# Supplementary Note: Substitutions in a Helical Minibinder Against a Bacterial Thioredoxin

## The two chains

The target was a thioredoxin from an unclassified member of the Bacillota, and the binder was a minibinder of 89 residues. Thioredoxins are small proteins that reduce disulfide bonds in other proteins.

Target sequence: MKNKVMILENESQFHQMMETQNTFIMYFTTPDCGVCKVLYPRLLELHKGFDYSLLKIDASTFTELSGQYLVFAVPTVLIIHDKKEVLRESRYIDFNKIDRLLNLLSD

Starting binder sequence: SEEERRRVEKTAKRLIRRTRKALRRIRRLIRRKPTRLLERLLGKAQVVLALLKGAMNKKNPKEAADLAKEFLEDFEAAVAEQEAIAAAQ

Computed backbone of the complex, before any changes:
């Protein structure tokens, strides 16, 4: 399935994504995060260049999932590849590094 | 160019050895006191190794090696930080 943007509504959606997608992007936010809101359009634009799904996660709602991935600050971008975390960018997101890694993974 | 590919391949092999050296350092820390943070650092090393081992199969092997080196430097800094924390305890 092509580059799909999903807002996480329940944990079974996350588990299904782990089972069915070899590579995807997680974006951890909260409703109160102004920086998250400012950076989200930048991530969406970057993501359009790739066929990977982008999963937006409210860390204030999904506290157990956030804890499992040691996400203690927002914004946080994780890239999952082969069921493993292969990149983590938090607070000061390096979009160039994200773009470079996604290009290598899609190569 | 073939010369550039050979240089990149030599670099990747050297970086693999360097990654394995840092892996031994973090495994010593895990044996002493396992933590979730230390286990995630192991995962970073696996990413570095995967990028390096696959570098020559990429359209731009130099870029793959360059990115892996950046990840390795971050990993090595994190290992050193954890060693300093452990030494202070």

The structures were modelled, and every shift in binding was a computed prediction, not a measurement.

## The site and the starting interface

The site on the target combined a greasy surface with scattered charges. Its helices supplied Q68, Y69, K97, R100, L101, L104 and L105, and its strands supplied H81, K84, E85, V86, L87 and R88. L70 and D107, the last residue of the target chain, lay in loops.

The binder met this site with helix 2, helix 3 and the loop between them. On helix 2, R36 hydrogen-bonded to the backbone of Q68, R40 formed a salt bridge with E85 while sitting near the like charge of R88, and V47 rested on V86. In the loop, K58 reached the backbone of L104, and the backbone of K59 bonded to D107. On helix 3, E63 and E70 paired with R100 and D74 with K97, while L67 and F71 covered nonpolar surface around L101.

Each candidate below was built on the current lead, which at first was the starting design.

## Helix 2, the loop and helix 3

The first candidate combined four substitutions: R36P and L37F on helix 2, K59Q in the loop and F71I on helix 3. It was strongly disfavored by the calculation, and the lead stayed as it was. P36 lost the hydrogen bond to Q68, and I71 kept only L101 of the three residues F71 had touched. F37 gained contact with L70, and Q59 kept its backbone bond to D107. Proline tends to disrupt helices, which may have contributed, but the four changes could not be separated.

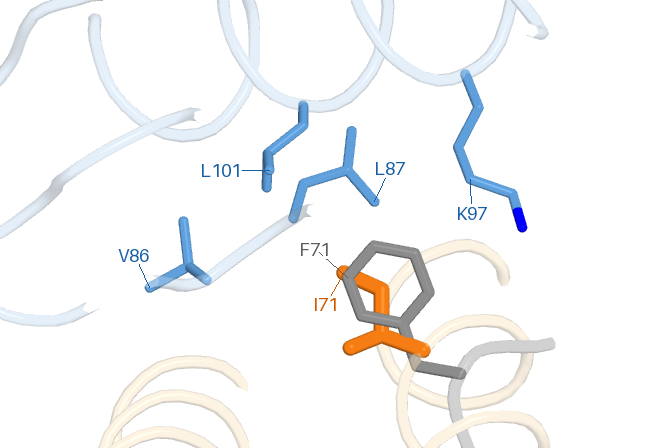
Close-up of F71I near target residues V86, L87, K97 and L101, with the old side chain in gray, the new one in orange and the target's residues in blue. Each close-up shows one of several predicted models, with close polar atoms joined by dashes; only those that persist from model to model count as bonds in the text.

The next candidate carried one substitution on helix 1, A22L. The calculation neither favored nor disfavored it, so A22 was retained. Neither side chain had a steady contact with the target. Elsewhere in the model, the binder's K44 gained a salt bridge with E85 and R36 lost its bond to Q68. A larger nonpolar side chain that faces no target residue would be expected to matter little.

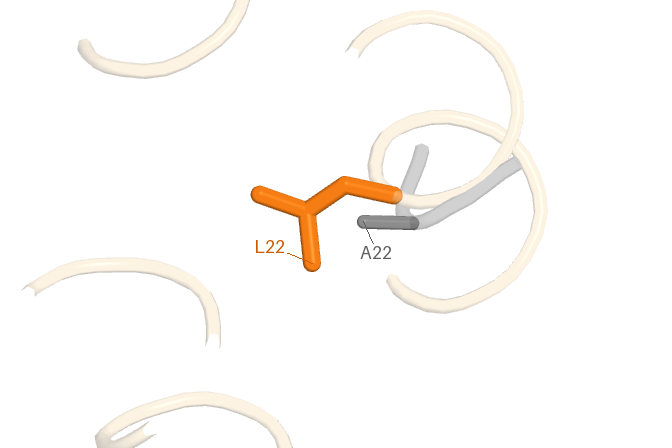
Close-up of A22L, with the old binder laid onto the new pose and no target residue close enough to be drawn.

K58T in the loop was then paired with E70Y on helix 3. The calculation strongly disfavored this pair, and neither change was kept. K58 had bonded to the backbone of L104 and lain against D107, while E70 had held a salt bridge with R100. The modelled complex was too uncertain to say what replaced those contacts. Tyrosine has no negative charge to offer R100, a plausible part of the loss, though T58 may have mattered as well.

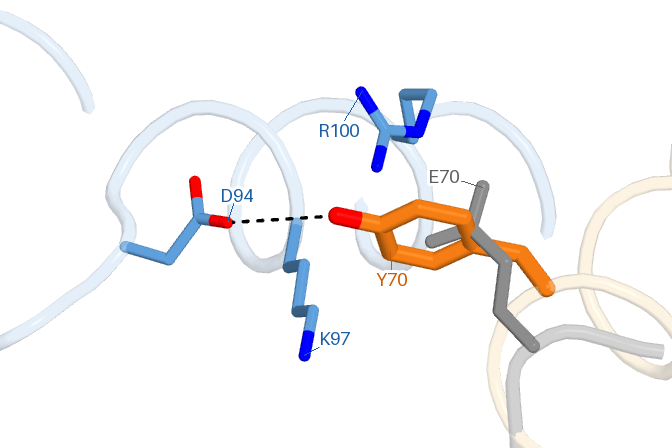
Close-up of E70Y near target residues D94, K97 and R100.

Another pair joined K59H in the loop to E70K on helix 3. It too was strongly disfavored, leaving the starting design in the lead. K59 had bonded to D107 through its backbone and also rested against that residue, and E70 had again been the partner of R100. No reliable placement emerged for the new side chains. E70K would have set a positive charge near the positive R100, a likely source of repulsion, but the effect of H59 was not isolated.

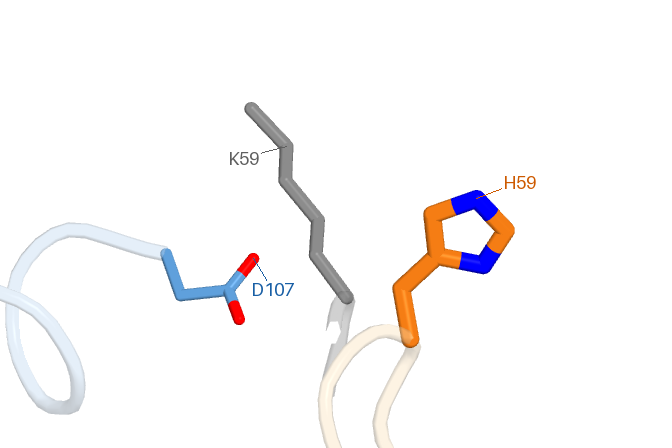
Close-up of K59H near target residue D107, with the variant laid onto the earlier design's pose.

## Position 71 and the start of the chain

The following candidate changed only helix 3, with F71L. It was favored by the calculation and became the current lead. F71 had pressed against L87, K97 and L101, whereas L71 made only light contact with V86, L87 and L101. Around it, K44 and V47 of the binder gained contacts with V86 and K84 respectively, and Q46 also reached K84. R36 lost its bond to the backbone of Q68 but still lay against that residue. Leucine kept the position nonpolar, yet the contacts did not fully explain why it was preferred to the larger phenylalanine.

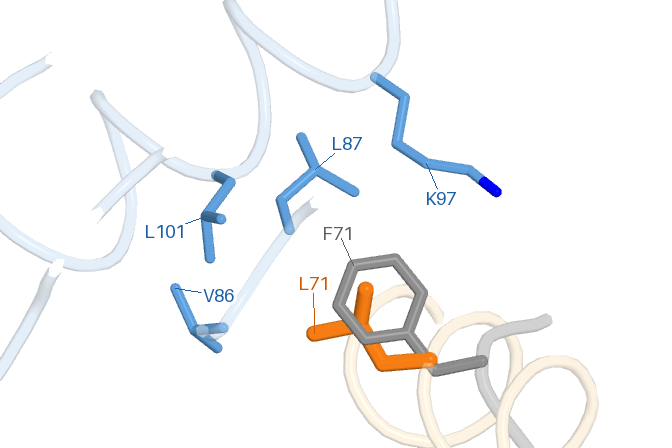
Close-up of F71L near target residues V86, L87, K97 and L101.

S1G altered the first residue of the binder, in a loop. The calculation saw essentially no difference, and S1 remained. Neither serine nor glycine had a steady contact with the target, which fits the flat result.

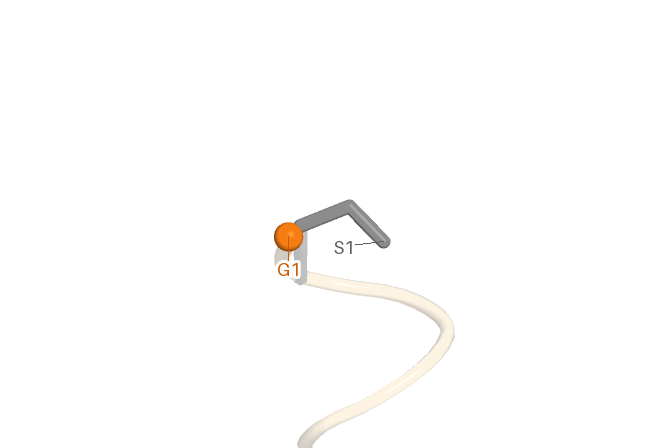
Close-up of S1G, with no target residue close enough to be drawn.

## Helix 2 and the loop lysine

R40K on helix 2 was combined with K58Y in the loop. This candidate was strongly disfavored by the calculation and was set aside. In the lead, R40 lay against E85 and R88 and formed its salt bridge with E85, while K58 bonded to the backbone of both L104 and D107. The variant's pose was not dependable enough to compare. R40K preserved the positive charge, whereas K58Y removed one beside the acidic D107, so the loop change is the more natural suspect, though not a proven one.

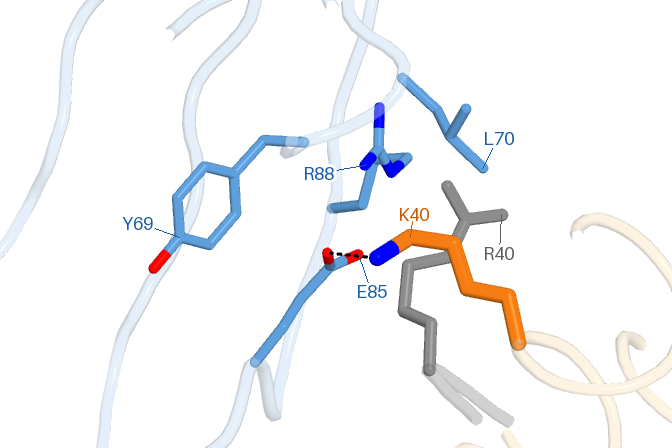
Close-up of R40K near target residues Y69, L70, E85 and R88.

Four substitutions on helix 2 came next: R36Y, R40L, G43M and L51M. Together they were strongly disfavored, and none was carried forward. Several new contacts nevertheless looked reasonable. Y36 bonded to the backbone of Q68 and covered L70, L40 also lay against L70, and M43 rested on K84. In exchange, the salt bridge between R40 and E85 disappeared, M51 held L104 more loosely than L51 had, and K58 lost its bond to D107. Those weaker contacts may have outweighed the gains, but the loss could not be assigned to any one change.

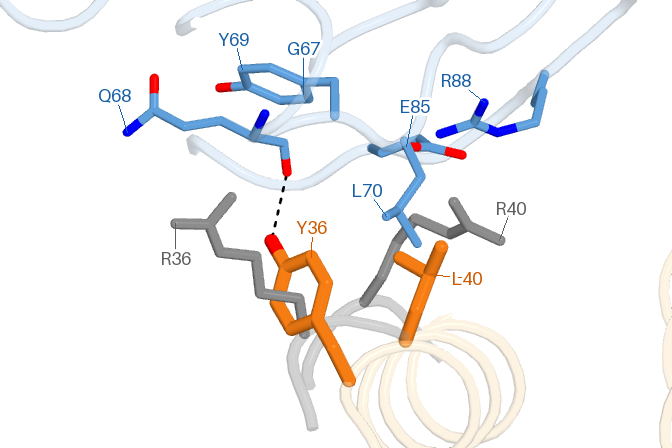
Close-up of R40L and R36Y near target residues G67, Q68, Y69, L70, E85 and R88.

K58D tested the loop position by itself. The calculation strongly disfavored it, and K58 stayed in place. The lysine side chain had bonded to the backbone of L104 and D107 and rested against both residues. With aspartate there, the model gave no dependable interface. An acid facing the acidic D107 would be expected to repel it, and here no second substitution clouded the comparison.

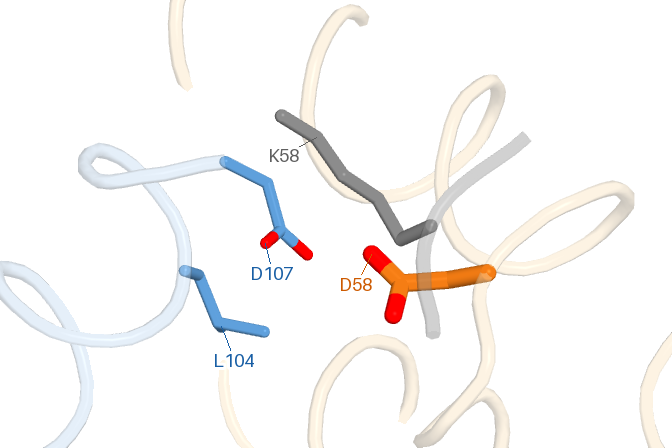
Close-up of K58D near target residues L104 and D107.

A broader candidate spanned both helices and the loop, with R36E, K58L, E70Y and L71R. It was strongly disfavored by the calculation, so the lead did not change. The lead's contacts at these positions were R36 against Q68, K58 with L104 and D107, the salt bridge from E70 to R100, and light nonpolar contact from L71. None could be followed into the variant, whose pose was uncertain. Loss of the charge pairing at E70 is one reasonable contributor among four changes.

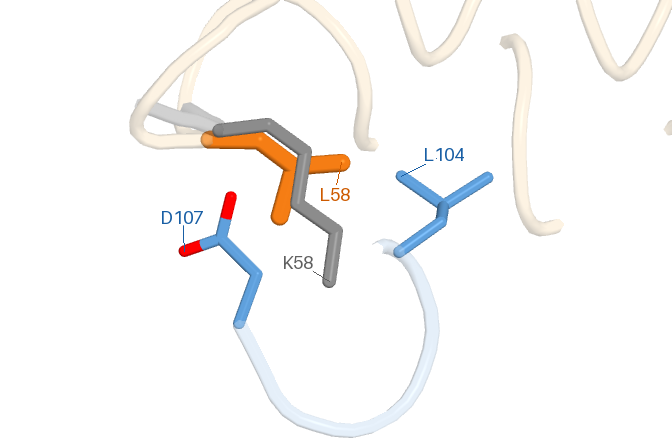
Close-up of K58L near target residues L104 and D107, with the variant laid onto the earlier design's pose.

## The middle of helix 2 and its neighbors

L51E was a single substitution on helix 2. It was disfavored by the calculation, though less severely than the K58D candidate, and L51 was kept. L51 had packed against L104. E51 made only light contact with H81, L104 and L105. A charged side chain is a poor match for neighboring leucines, which probably accounts for the result.

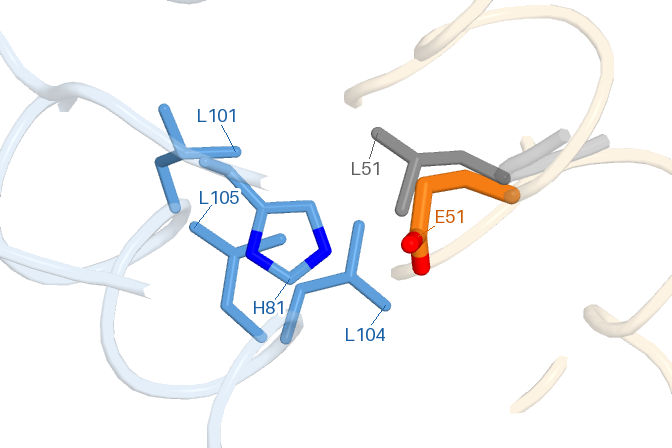
Close-up of L51E near target residues H81, L101, L104 and L105.

K44A on helix 2 was then joined to K69E on helix 3. The pair was favored by the calculation, and both changes entered the lead. K44 had rested on V86, while A44 made only faint contact with E85. Neither K69 nor E69 touched the target steadily. The contacts therefore did not explain the gain, and it could not be divided between the two substitutions.

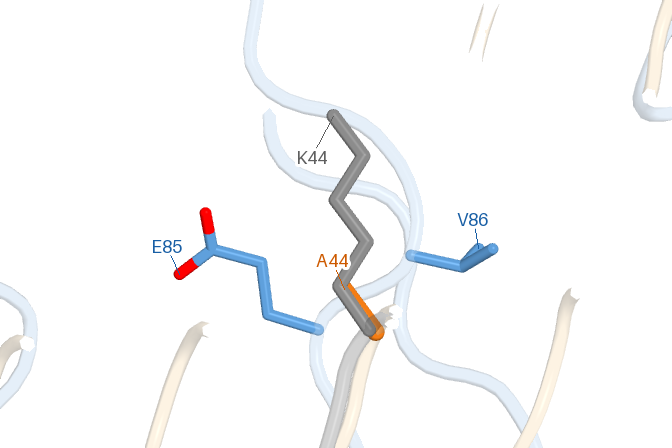
Close-up of K44A near target residues E85 and V86.

The next set contained R40I and V48I on helix 2 with A68L and F75T on helix 3. The calculation favored it, and all four substitutions were carried forward. R40 had paired with E85 but sat near the like-charged R88. I40 gave up that salt bridge and packed against Y69, L70 and E85. L68 gained contact with L104, while positions 48 and 75 had no steady contact before or after. Elsewhere, R36 recovered its bond to the backbone of Q68, V47 reached H81, L51 moved from L104 to L105, and A64 lost L104. Added nonpolar contact from I40 and L68 may have helped, but the set was not tested piece by piece.

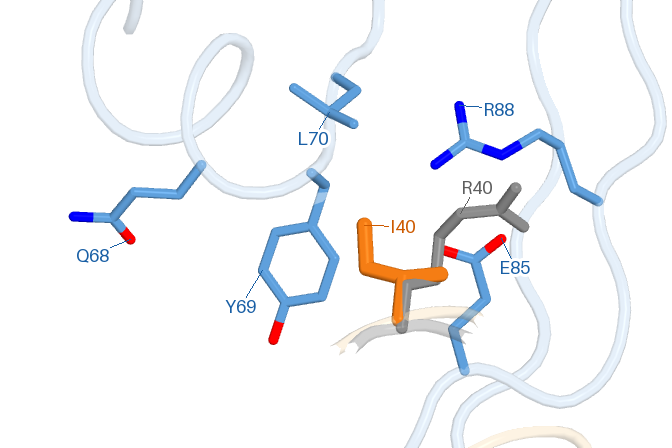
Close-up of R40I near target residues Q68, Y69, L70, E85 and R88.

## Helix 3 and helix 1

Q46L on helix 2 was tried together with L71F on helix 3. This candidate was neither favored nor disfavored, and the lead kept Q46 and L71. L46 rested on K84 just as Q46 had. F71 packed more firmly against L87, K97 and L101 than L71 did, yet the fuller contact brought no predicted advantage. Because both positions changed, opposing effects could not be excluded.

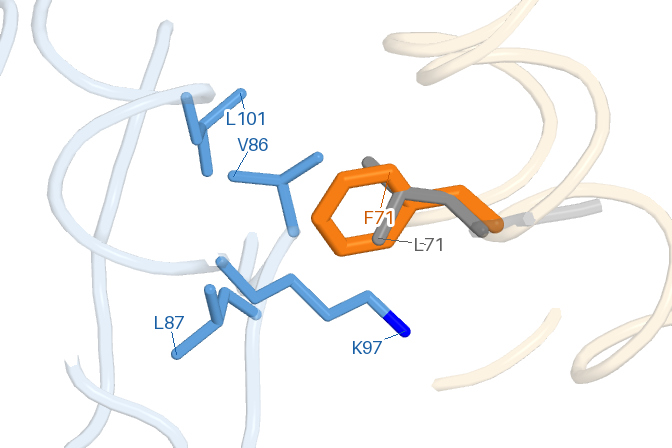
Close-up of L71F near target residues V86, L87, K97 and L101.

K10R and I16M both fell on helix 1. The calculation registered no meaningful change, and neither was adopted. All four side chains, old and new, lacked steady contact with the target. Both substitutions were also conservative, one keeping a positive charge and the other a nonpolar side chain.

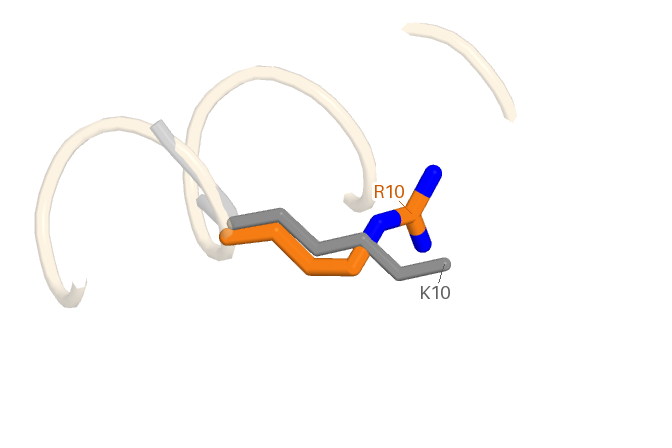
Close-up of K10R, with no target residue close enough to be drawn.

L67I altered a central contact on helix 3. By the calculation it was about equal to the lead, which retained L67. Both side chains packed against R100, L101 and L104, although K58 lost its bond to the backbone of L104 in the variant. Leucine and isoleucine are equally nonpolar and similar in size, which suits the unchanged prediction.

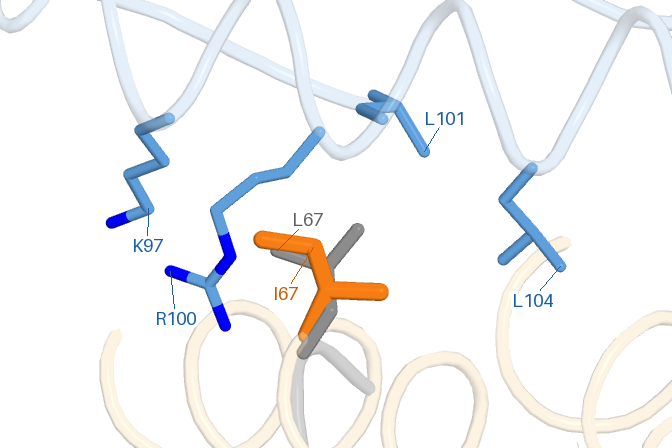
Close-up of L67I near target residues K97, R100, L101 and L104.

## The final design

The best design was the lead carrying F71L, K44A, K69E, R40I, V48I, A68L and F75T. Compared with the starting design, it was strongly favored by the calculation, and its modelled interface was confident.

Final binder sequence: SEEERRRVEKTAKRLIRRTRKALRRIRRLIRRKPTRLLEILLGAAQVILALLKGAMNKKNPKEAADLLEELLEDTEAAVAEQEAIAAAQ

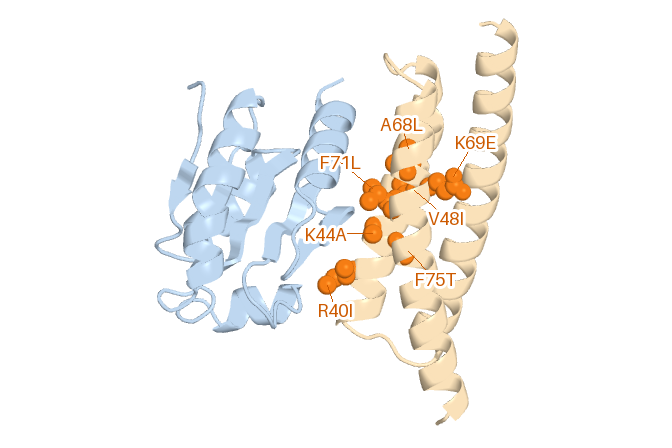
The whole final complex, with the target in pale blue, the binder in pale orange and the side chains that differ from the start shown as orange spheres.

## What this target wants from a binder

The predictions favored a lysine at binder position 58, where it met L104 and D107. Aspartate was strongly disfavored there on its own, and threonine, tyrosine and leucine appeared only in disfavored combinations. Position 59 contributed a backbone bond to D107, so its side chain was harder to judge.

On helix 3, the predictions supported an acid at position 70 to pair with R100. Every candidate that replaced it was strongly disfavored, though always alongside other changes. E63 and D74 made similar salt bridges with R100 and K97 but were never varied. Position 67 suited leucine or isoleucine. Position 71 suited a nonpolar side chain: leucine was favored over phenylalanine when tested alone, but their later exchange, made together with Q46L, showed no difference.

On helix 2, position 51 called for a nonpolar side chain near L104 and L105, and glutamate was a poor choice. Isoleucine at 40 and leucine at 68 belonged to a favored set and offered nonpolar contact to Y69, L70 and L104. Their separate value remains unknown, and leucine at 40 also occurred in a disfavored set. The bond from R36 to Q68 came and went without tracking the outcomes, so it appeared helpful at most.

The predictions therefore advise against an acid at 58 or 51, and they urge caution over removing the acid at 70 or placing a proline in helix 2. Changes at positions 1, 10, 16 and 22, away from the target, made little predicted difference.